# Engineering a nanobody against cell division protein ZapA

Target, ZapA: MSDGKKTKTTVDIYGQHFTIVGEESRAHMRYVAGIVDDKMREINEKNPYLDINKLAVLTAVNVVHDYVKLQEKCEKLERQLKEKD

Starting nanobody, numbered sequentially: QVQLQESGGGLVQPGGSLRLSCAASGFTLSRKQMSWVRQAPGEGREWVSYISGYRNYAYYADSVKGRFTIARDNVKNTLYLLMDSLKSDDTAVYYCARIPPGSLFPFRPSNIDVWGQGTQVTVSS

Computed backbone of the complex, before any changes:
Amino acid sequence: MSDGKKTKTTVDIYGQHFTIVGEESRAHMRYVAGIVDDKMREINEKNPYLDINKLAVLTAVNVVHDYVKLQEKCEKLERQLKEKD
Amino acid sequence: QVQLQESGGGLVQPGGSLRLSCAASGFTLSRKQMSWVRQAPGEGREWVSYISGYRNYAYYADSVKGRFTIARDNVKNTLYLLMDSLKSDDTAVYYCARIPPGSLFPFRPSNIDVWGQGTQVTVSS
């Protein structure tokens, strides 16, 4: 657990500035911002001419999709570990 | 065709410094997420550092934070790892790694699409 202090971090994501308040370090939030920025640019390359609002929503859809797939893998691995007991 | 080639490794005393270089060919480093990963003898690969494609946001493993610096030079198409205050635990083969576009898991070596050949860093008296 970090020191419990709230930290304000200003990041650039796809040319937009955001101030994020949270308990994670500035380095952590910049890392997250870098990943999101990269994903947005990858999607934009495949879907040029999307307005930024639609690009952001599509990015969120892609991130949640990957999260769901990861969750399914975790559940499968947890079942496999229990079955070995 | 696409290659990453590390250099700058060697033998160094504890407390010493090294600068690793990673020359890219067949693609441009500009706007790419990149990482350094290391592997000590008999161990798995350990993520060391990350740099984002556009803003050069850097992130480091706790074991090297404050001692190592990742940087890129887009003119030379080269990624660097500046290593200060080296310890024996830093002894490893160091790999430069390109992260696939849109990857959400840059910490995981299984998500690397291009690996360098590695350069040996040995820290000993």

All structures and binding outcomes here are computed predictions, untested by experiment.

## CDR2 at ZapA Y31 and R41

Round 1 makes the edit Y50F in the nanobody. Predicted binding is far worse than that of the starting sequence, which remains the working design. Y50 rests against ZapA Y31, and phenylalanine keeps its ring but lacks its hydroxyl. The variant has no reliable pose, so contacts cannot explain why so small a change costs so much.

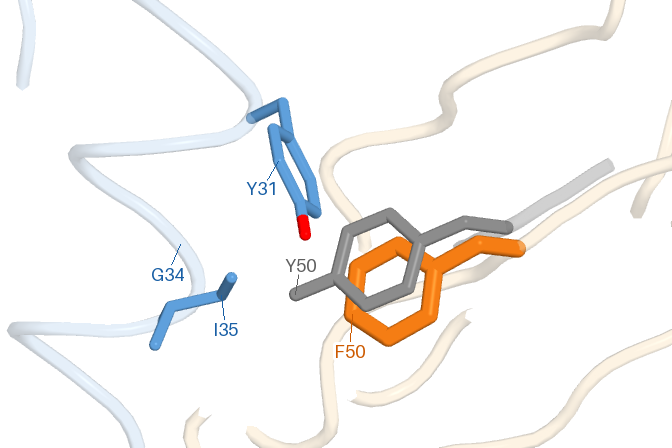
Y50F near ZapA Y31, G34 and I35, with the old side chain gray, the new one orange and target residues blue. Throughout, dashed lines are the polar contacts of just the one model drawn; the description keeps to bonds found in a majority of the models.

Round 2 tries Y54V, and modelled affinity decreases sharply relative to the working design. Y54 lies against ZapA R41. The variant cannot be placed with confidence, but a short, branched valine probably cannot replace the broad face that a ring offers to arginine. Y54 stays.

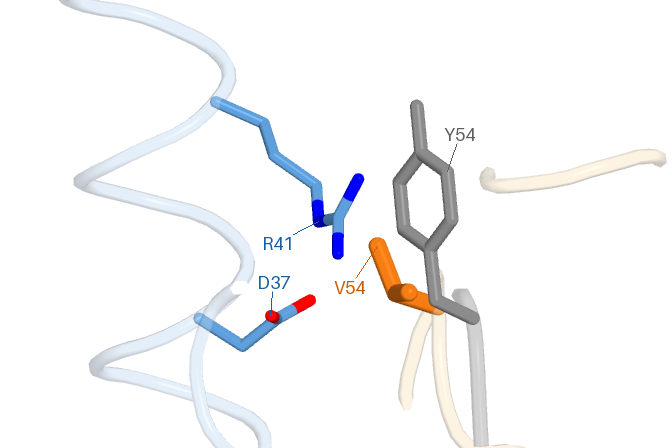
Y54V laid onto the earlier design's pose, with ZapA D37 and R41.

## CDR3 at ZapA V63 and D66

With L104H in round 3, predicted affinity falls. L104 contacts ZapA V63 and D66, whereas the histidine variant yields no dependable structure. A polar ring may be a poorer partner than leucine for the target's valine. L104 is retained.

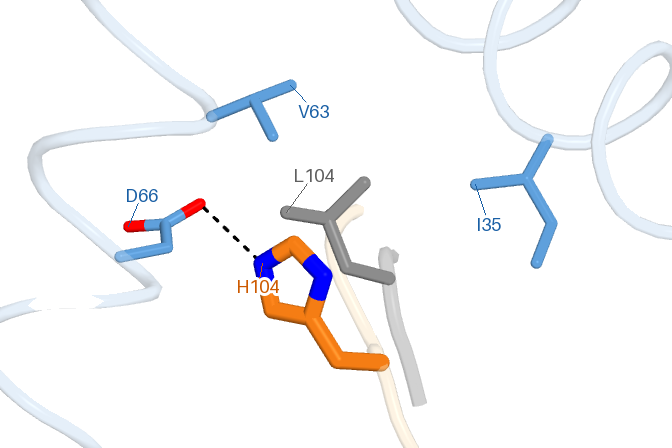
L104H with ZapA I35, V63 and D66.

## The helical face around ZapA Y31 and D38

Round 4 combines Q33S, Y57H and Y59I, and the variant is expected to bind far more loosely than the working design. In CDR1, Q33 hydrogen-bonds to ZapA D38. In CDR2, Y57 bonds to the backbone of ZapA D12 and touches its R30 and A33, while Y59 covers ZapA A27, H28 and Y31. Smaller side chains may fall short of these partners, but the pose is uncertain and no single edit can be blamed. None is kept.

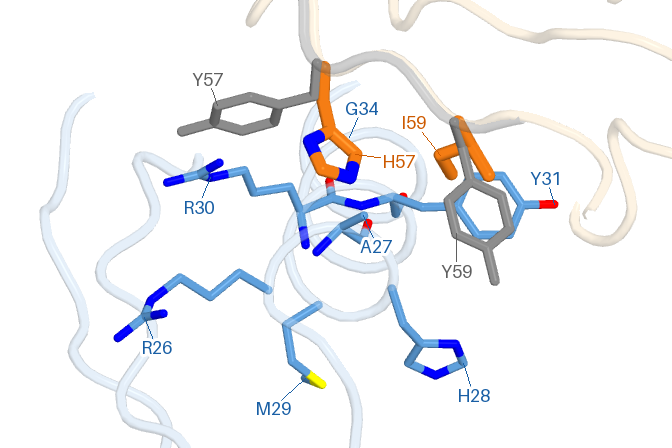
Y57H and Y59I laid onto the earlier design's pose, with ZapA R26 through Y31 and G34.

Once Y50F, F105S and P106A are made in round 5, the nanobody is predicted to bind much more loosely. In the working design, Y50 meets ZapA Y31, F105 meets ZapA L70, and P106 lies on ZapA Y31 and I35. No reliable pose emerges for the variant, which is discarded. Losing nonpolar surface may hurt, but Y50F alone already carries a large penalty, so the cost of the CDR3 edits is unknown.

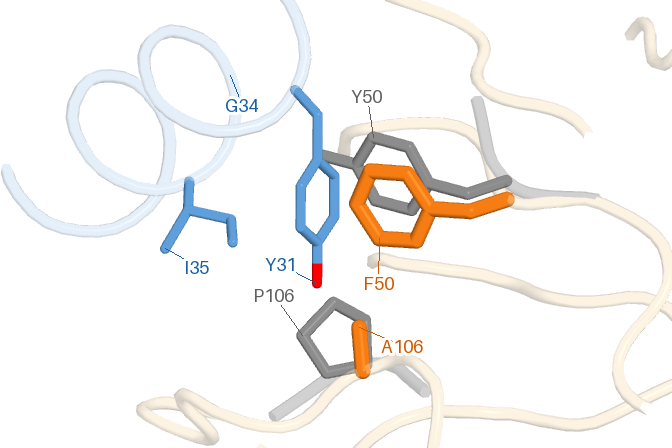
Y50F and P106A with ZapA Y31, G34 and I35.

After S52H in round 6, computed binding is far worse than that of the working design. S52 sits against ZapA G34, where the absence of a side chain lets the loop approach the helix closely. Histidine probably needs too much room, although there is no trustworthy pose to confirm this. Serine stays.

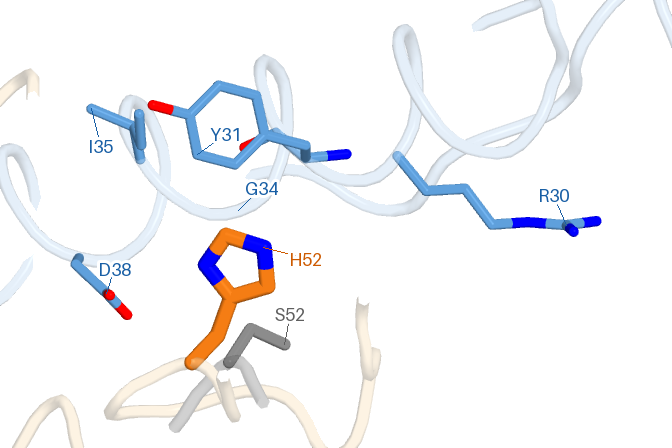
S52H with ZapA R30, Y31, G34, I35 and D38.

Round 7 tries A58T in CDR2, and predicted affinity increases, so this variant becomes the working design. Threonine adds a hydroxyl and a branch but, like alanine, only grazes ZapA A27. The contacts do not explain the gain.

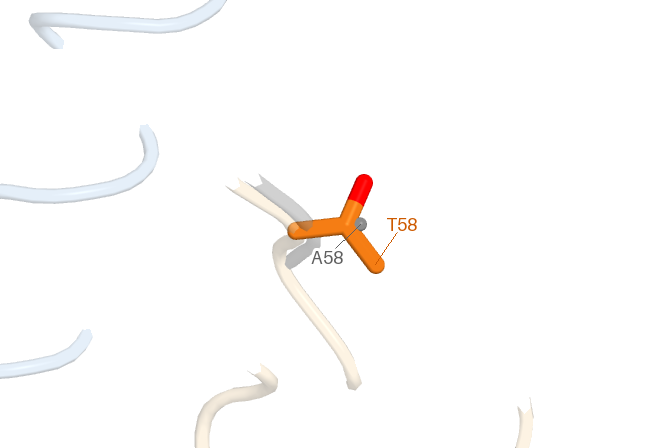
A58T, with no ZapA residue close enough to be drawn.

With Y50V in round 8, modelled affinity falls. Valine still touches ZapA Y31, but its neighbors rearrange. Nanobody Q33 shifts its hydrogen bond from ZapA D38 to Y31, the nanobody's G53 backbone bonds to D38, and Y57 loses a contact with ZapA V11. The smaller side chain may support the surrounding interface less well, though size cannot explain why phenylalanine fares so poorly. Y50 is retained.

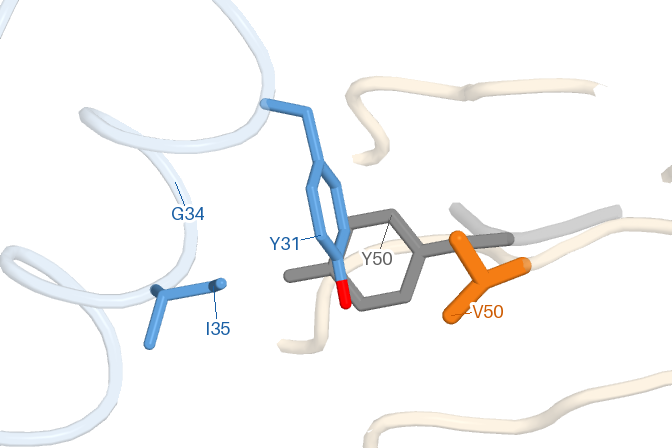
Y50V with ZapA Y31, G34 and I35.

## The central helix and ZapA's acidic side chains

Round 9 combines Y50W, R55K and P101R. The variant is expected to bind more tightly than the working design and replaces it. W50 keeps the contact with ZapA Y31 and extends to G34. K55 touches ZapA D12 as arginine does, but also forms a salt bridge with it. Where P101 simply rests on ZapA E42, R101 lies along the target's R41 and E42 and forms salt bridges with its D38 and E45.

Meanwhile, S52 loses contact with ZapA G34, and Y57 with ZapA V11 and A33. Better charge pairing plausibly outweighs these losses, but this round cannot divide the credit among the edits.

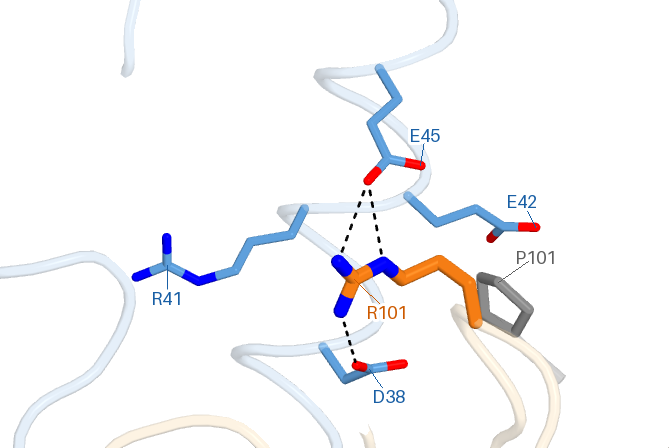
P101R with ZapA D38, R41, E42 and E45.

## Contacts with ZapA Y31 and L70

Once F105P is made in round 10, the nanobody is predicted to bind more loosely. F105 reaches ZapA L70, whereas proline settles on ZapA Y31 and I35. Nanobody R31 gains a salt bridge to ZapA E45, S52 regains ZapA G34, and the G53 backbone bonds to ZapA D38. However, D38 loses its hydrogen bond to Q33 and its salt bridge to R101. Proline restricts the backbone and may reshape CDR3 at the expense of these polar contacts. F105 stays.

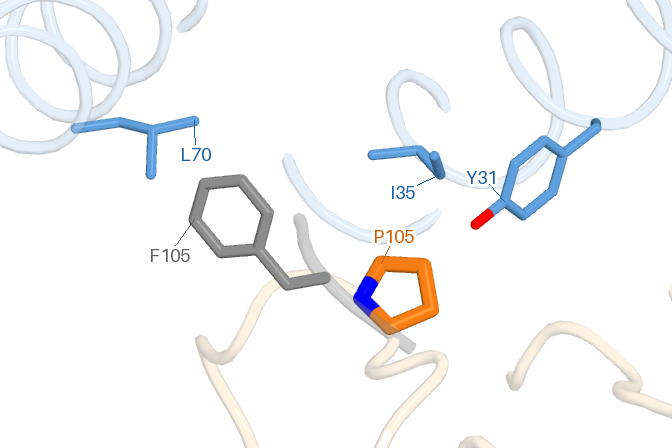
F105P with ZapA Y31, I35 and L70.

After F107R in round 11, computed binding is better than that of the working design, and the edit is carried forward. Both side chains at this CDR3 position lie against ZapA Y31, but arginine also hydrogen-bonds to it, which probably accounts for the gain. F105 leaves ZapA L70, suggesting that this contact is dispensable.

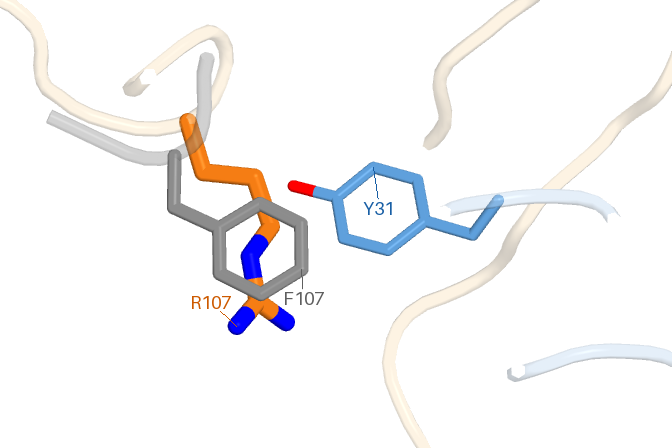
F107R with ZapA Y31.

Round 12 tries W50Y, and predicted affinity is about maintained. Tyrosine keeps the contact with ZapA Y31 and gives up the one with G34. Either ring serves here, which suggests that the gain in round 9 owes more to R55K, P101R or both. The working design keeps W50.

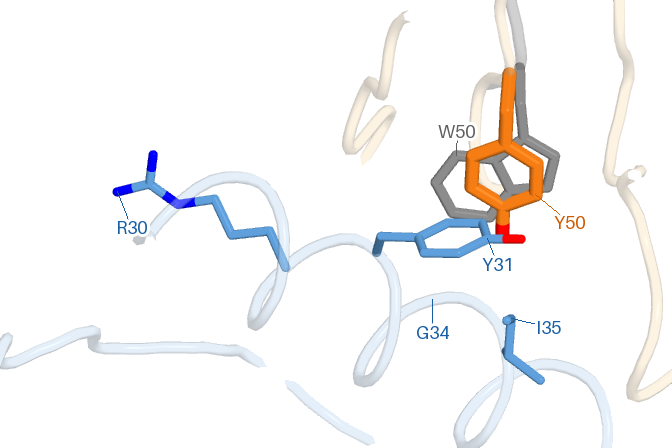
W50Y with ZapA R30, Y31, G34 and I35.

## CDR2 at the ZapA strand

With Y57H alone in round 13, modelled affinity falls steeply. Y57 leans on ZapA R30 while hydrogen-bonding to the backbone of ZapA D12, spanning helix and strand. Histidine touches ZapA G34 instead, and K55 no longer lies snugly against D12. Farther away, F105 regains ZapA L70, and nanobody R108 approaches the similarly charged ZapA K73. Histidine is probably too short to reach the strand as tyrosine does. Y57 is retained.

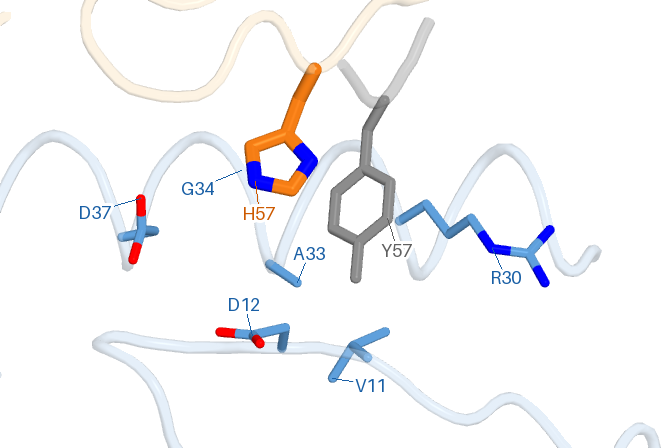
Y57H with ZapA V11, D12, R30, A33, G34 and D37.

## CDR3 across the ZapA helices

Round 14 makes L104Y, and the variant is expected to bind far more loosely than the working design. Leucine here fits against ZapA K39, V63 and D66. Tyrosine exchanges K39 for ZapA I35 and hydrogen-bonds to D66. W50, S52 and G53 also gain contacts with the target, but Q33 and R101 lose their bonds to ZapA D38, as in round 10. The larger ring seems to shift the interface, and the new contacts apparently do not compensate. L104 stays.

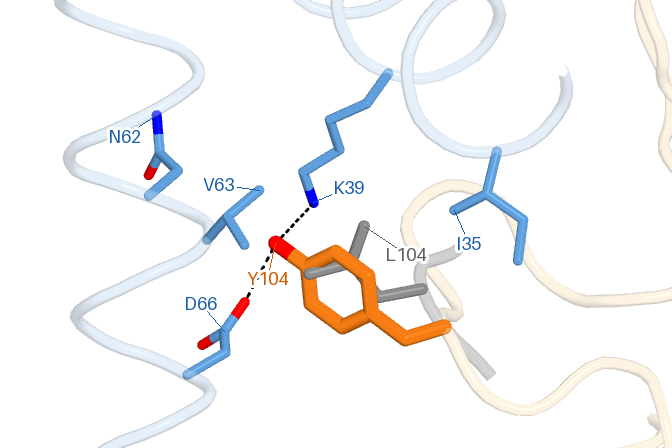
L104Y with ZapA I35, K39, N62, V63 and D66.

Once R107Q is made in round 15, the nanobody is predicted to bind about as before. Glutamine, like arginine, rests on ZapA Y31 and hydrogen-bonds to it, while F105 returns to ZapA L70. Because a neutral side chain does as well, hydrogen bonding probably matters more here than positive charge. The working design keeps R107.

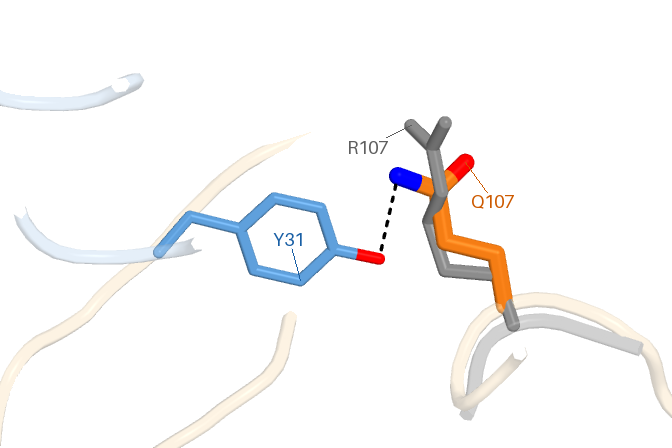
R107Q with ZapA Y31.

After P100R in round 16, computed binding is on par with that of the working design. Both proline and arginine merely brush ZapA D38, and the new charge forms no salt bridge. Elsewhere, F105 regains ZapA L70, and nanobody R108 nears the positive ZapA K73. An arginine near an acidic patch seems to add little unless it is placed to pair with it. P100 stays.

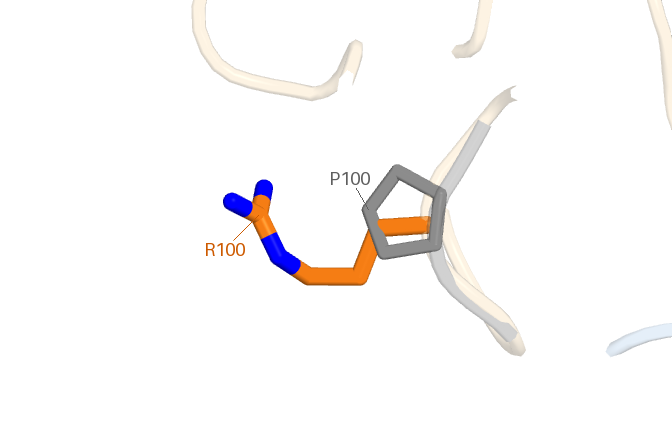
P100R, with no ZapA residue close enough to be drawn.

## The whole interface

The best design overall comes from round 11 and carries Y50W, R55K, A58T, P101R and F107R. Its interface is modelled with confidence, and its predicted binding is far better than that of the start.

Final nanobody: QVQLQESGGGLVQPGGSLRLSCAASGFTLSRKQMSWVRQAPGEGREWVSWISGYKNYTYYADSVKGRFTIARDNVKNTLYLLMDSLKSDDTAVYYCARIPRGSLFPRRPSNIDVWGQGTQVTVSS

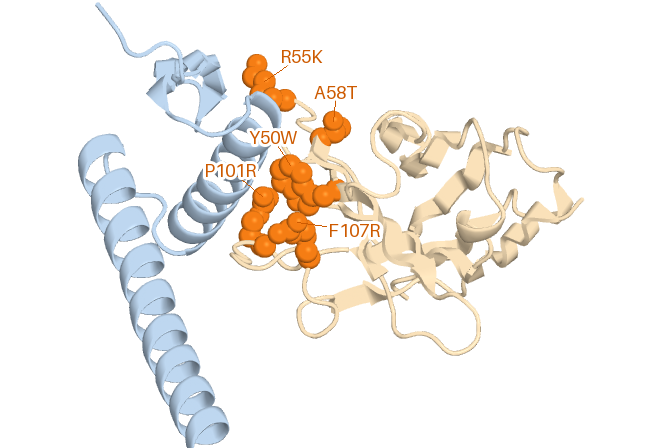
The final complex, with ZapA pale blue, the nanobody pale orange and side chains that differ from the start as orange spheres.

The predictions favor a binder that covers the ZapA helix around Y31 and pairs with the target's acidic residues. Around Y31, that means tryptophan or tyrosine at 50 and a hydrogen-bonding side chain, arginine or glutamine, at 107. Nanobody Y59 and P106 complete this patch, though neither is tested alone. ZapA D38 is held by Q33, R101 and the G102 backbone, with R101 also reaching ZapA E45 and K55 pairing with ZapA D12. The models also prefer tyrosine at 54 against ZapA R41, tyrosine at 57 to reach the strand, leucine at 104 against ZapA V63 and, for unclear reasons, threonine at 58.

The predictions disfavor phenylalanine or valine at 50, a bulky histidine at 52, the shorter side chains tried at 54 and 57, polar rings at 104 and proline at 105. They also argue against edits that gain new contacts while pulling Q33 or R101 away from ZapA D38.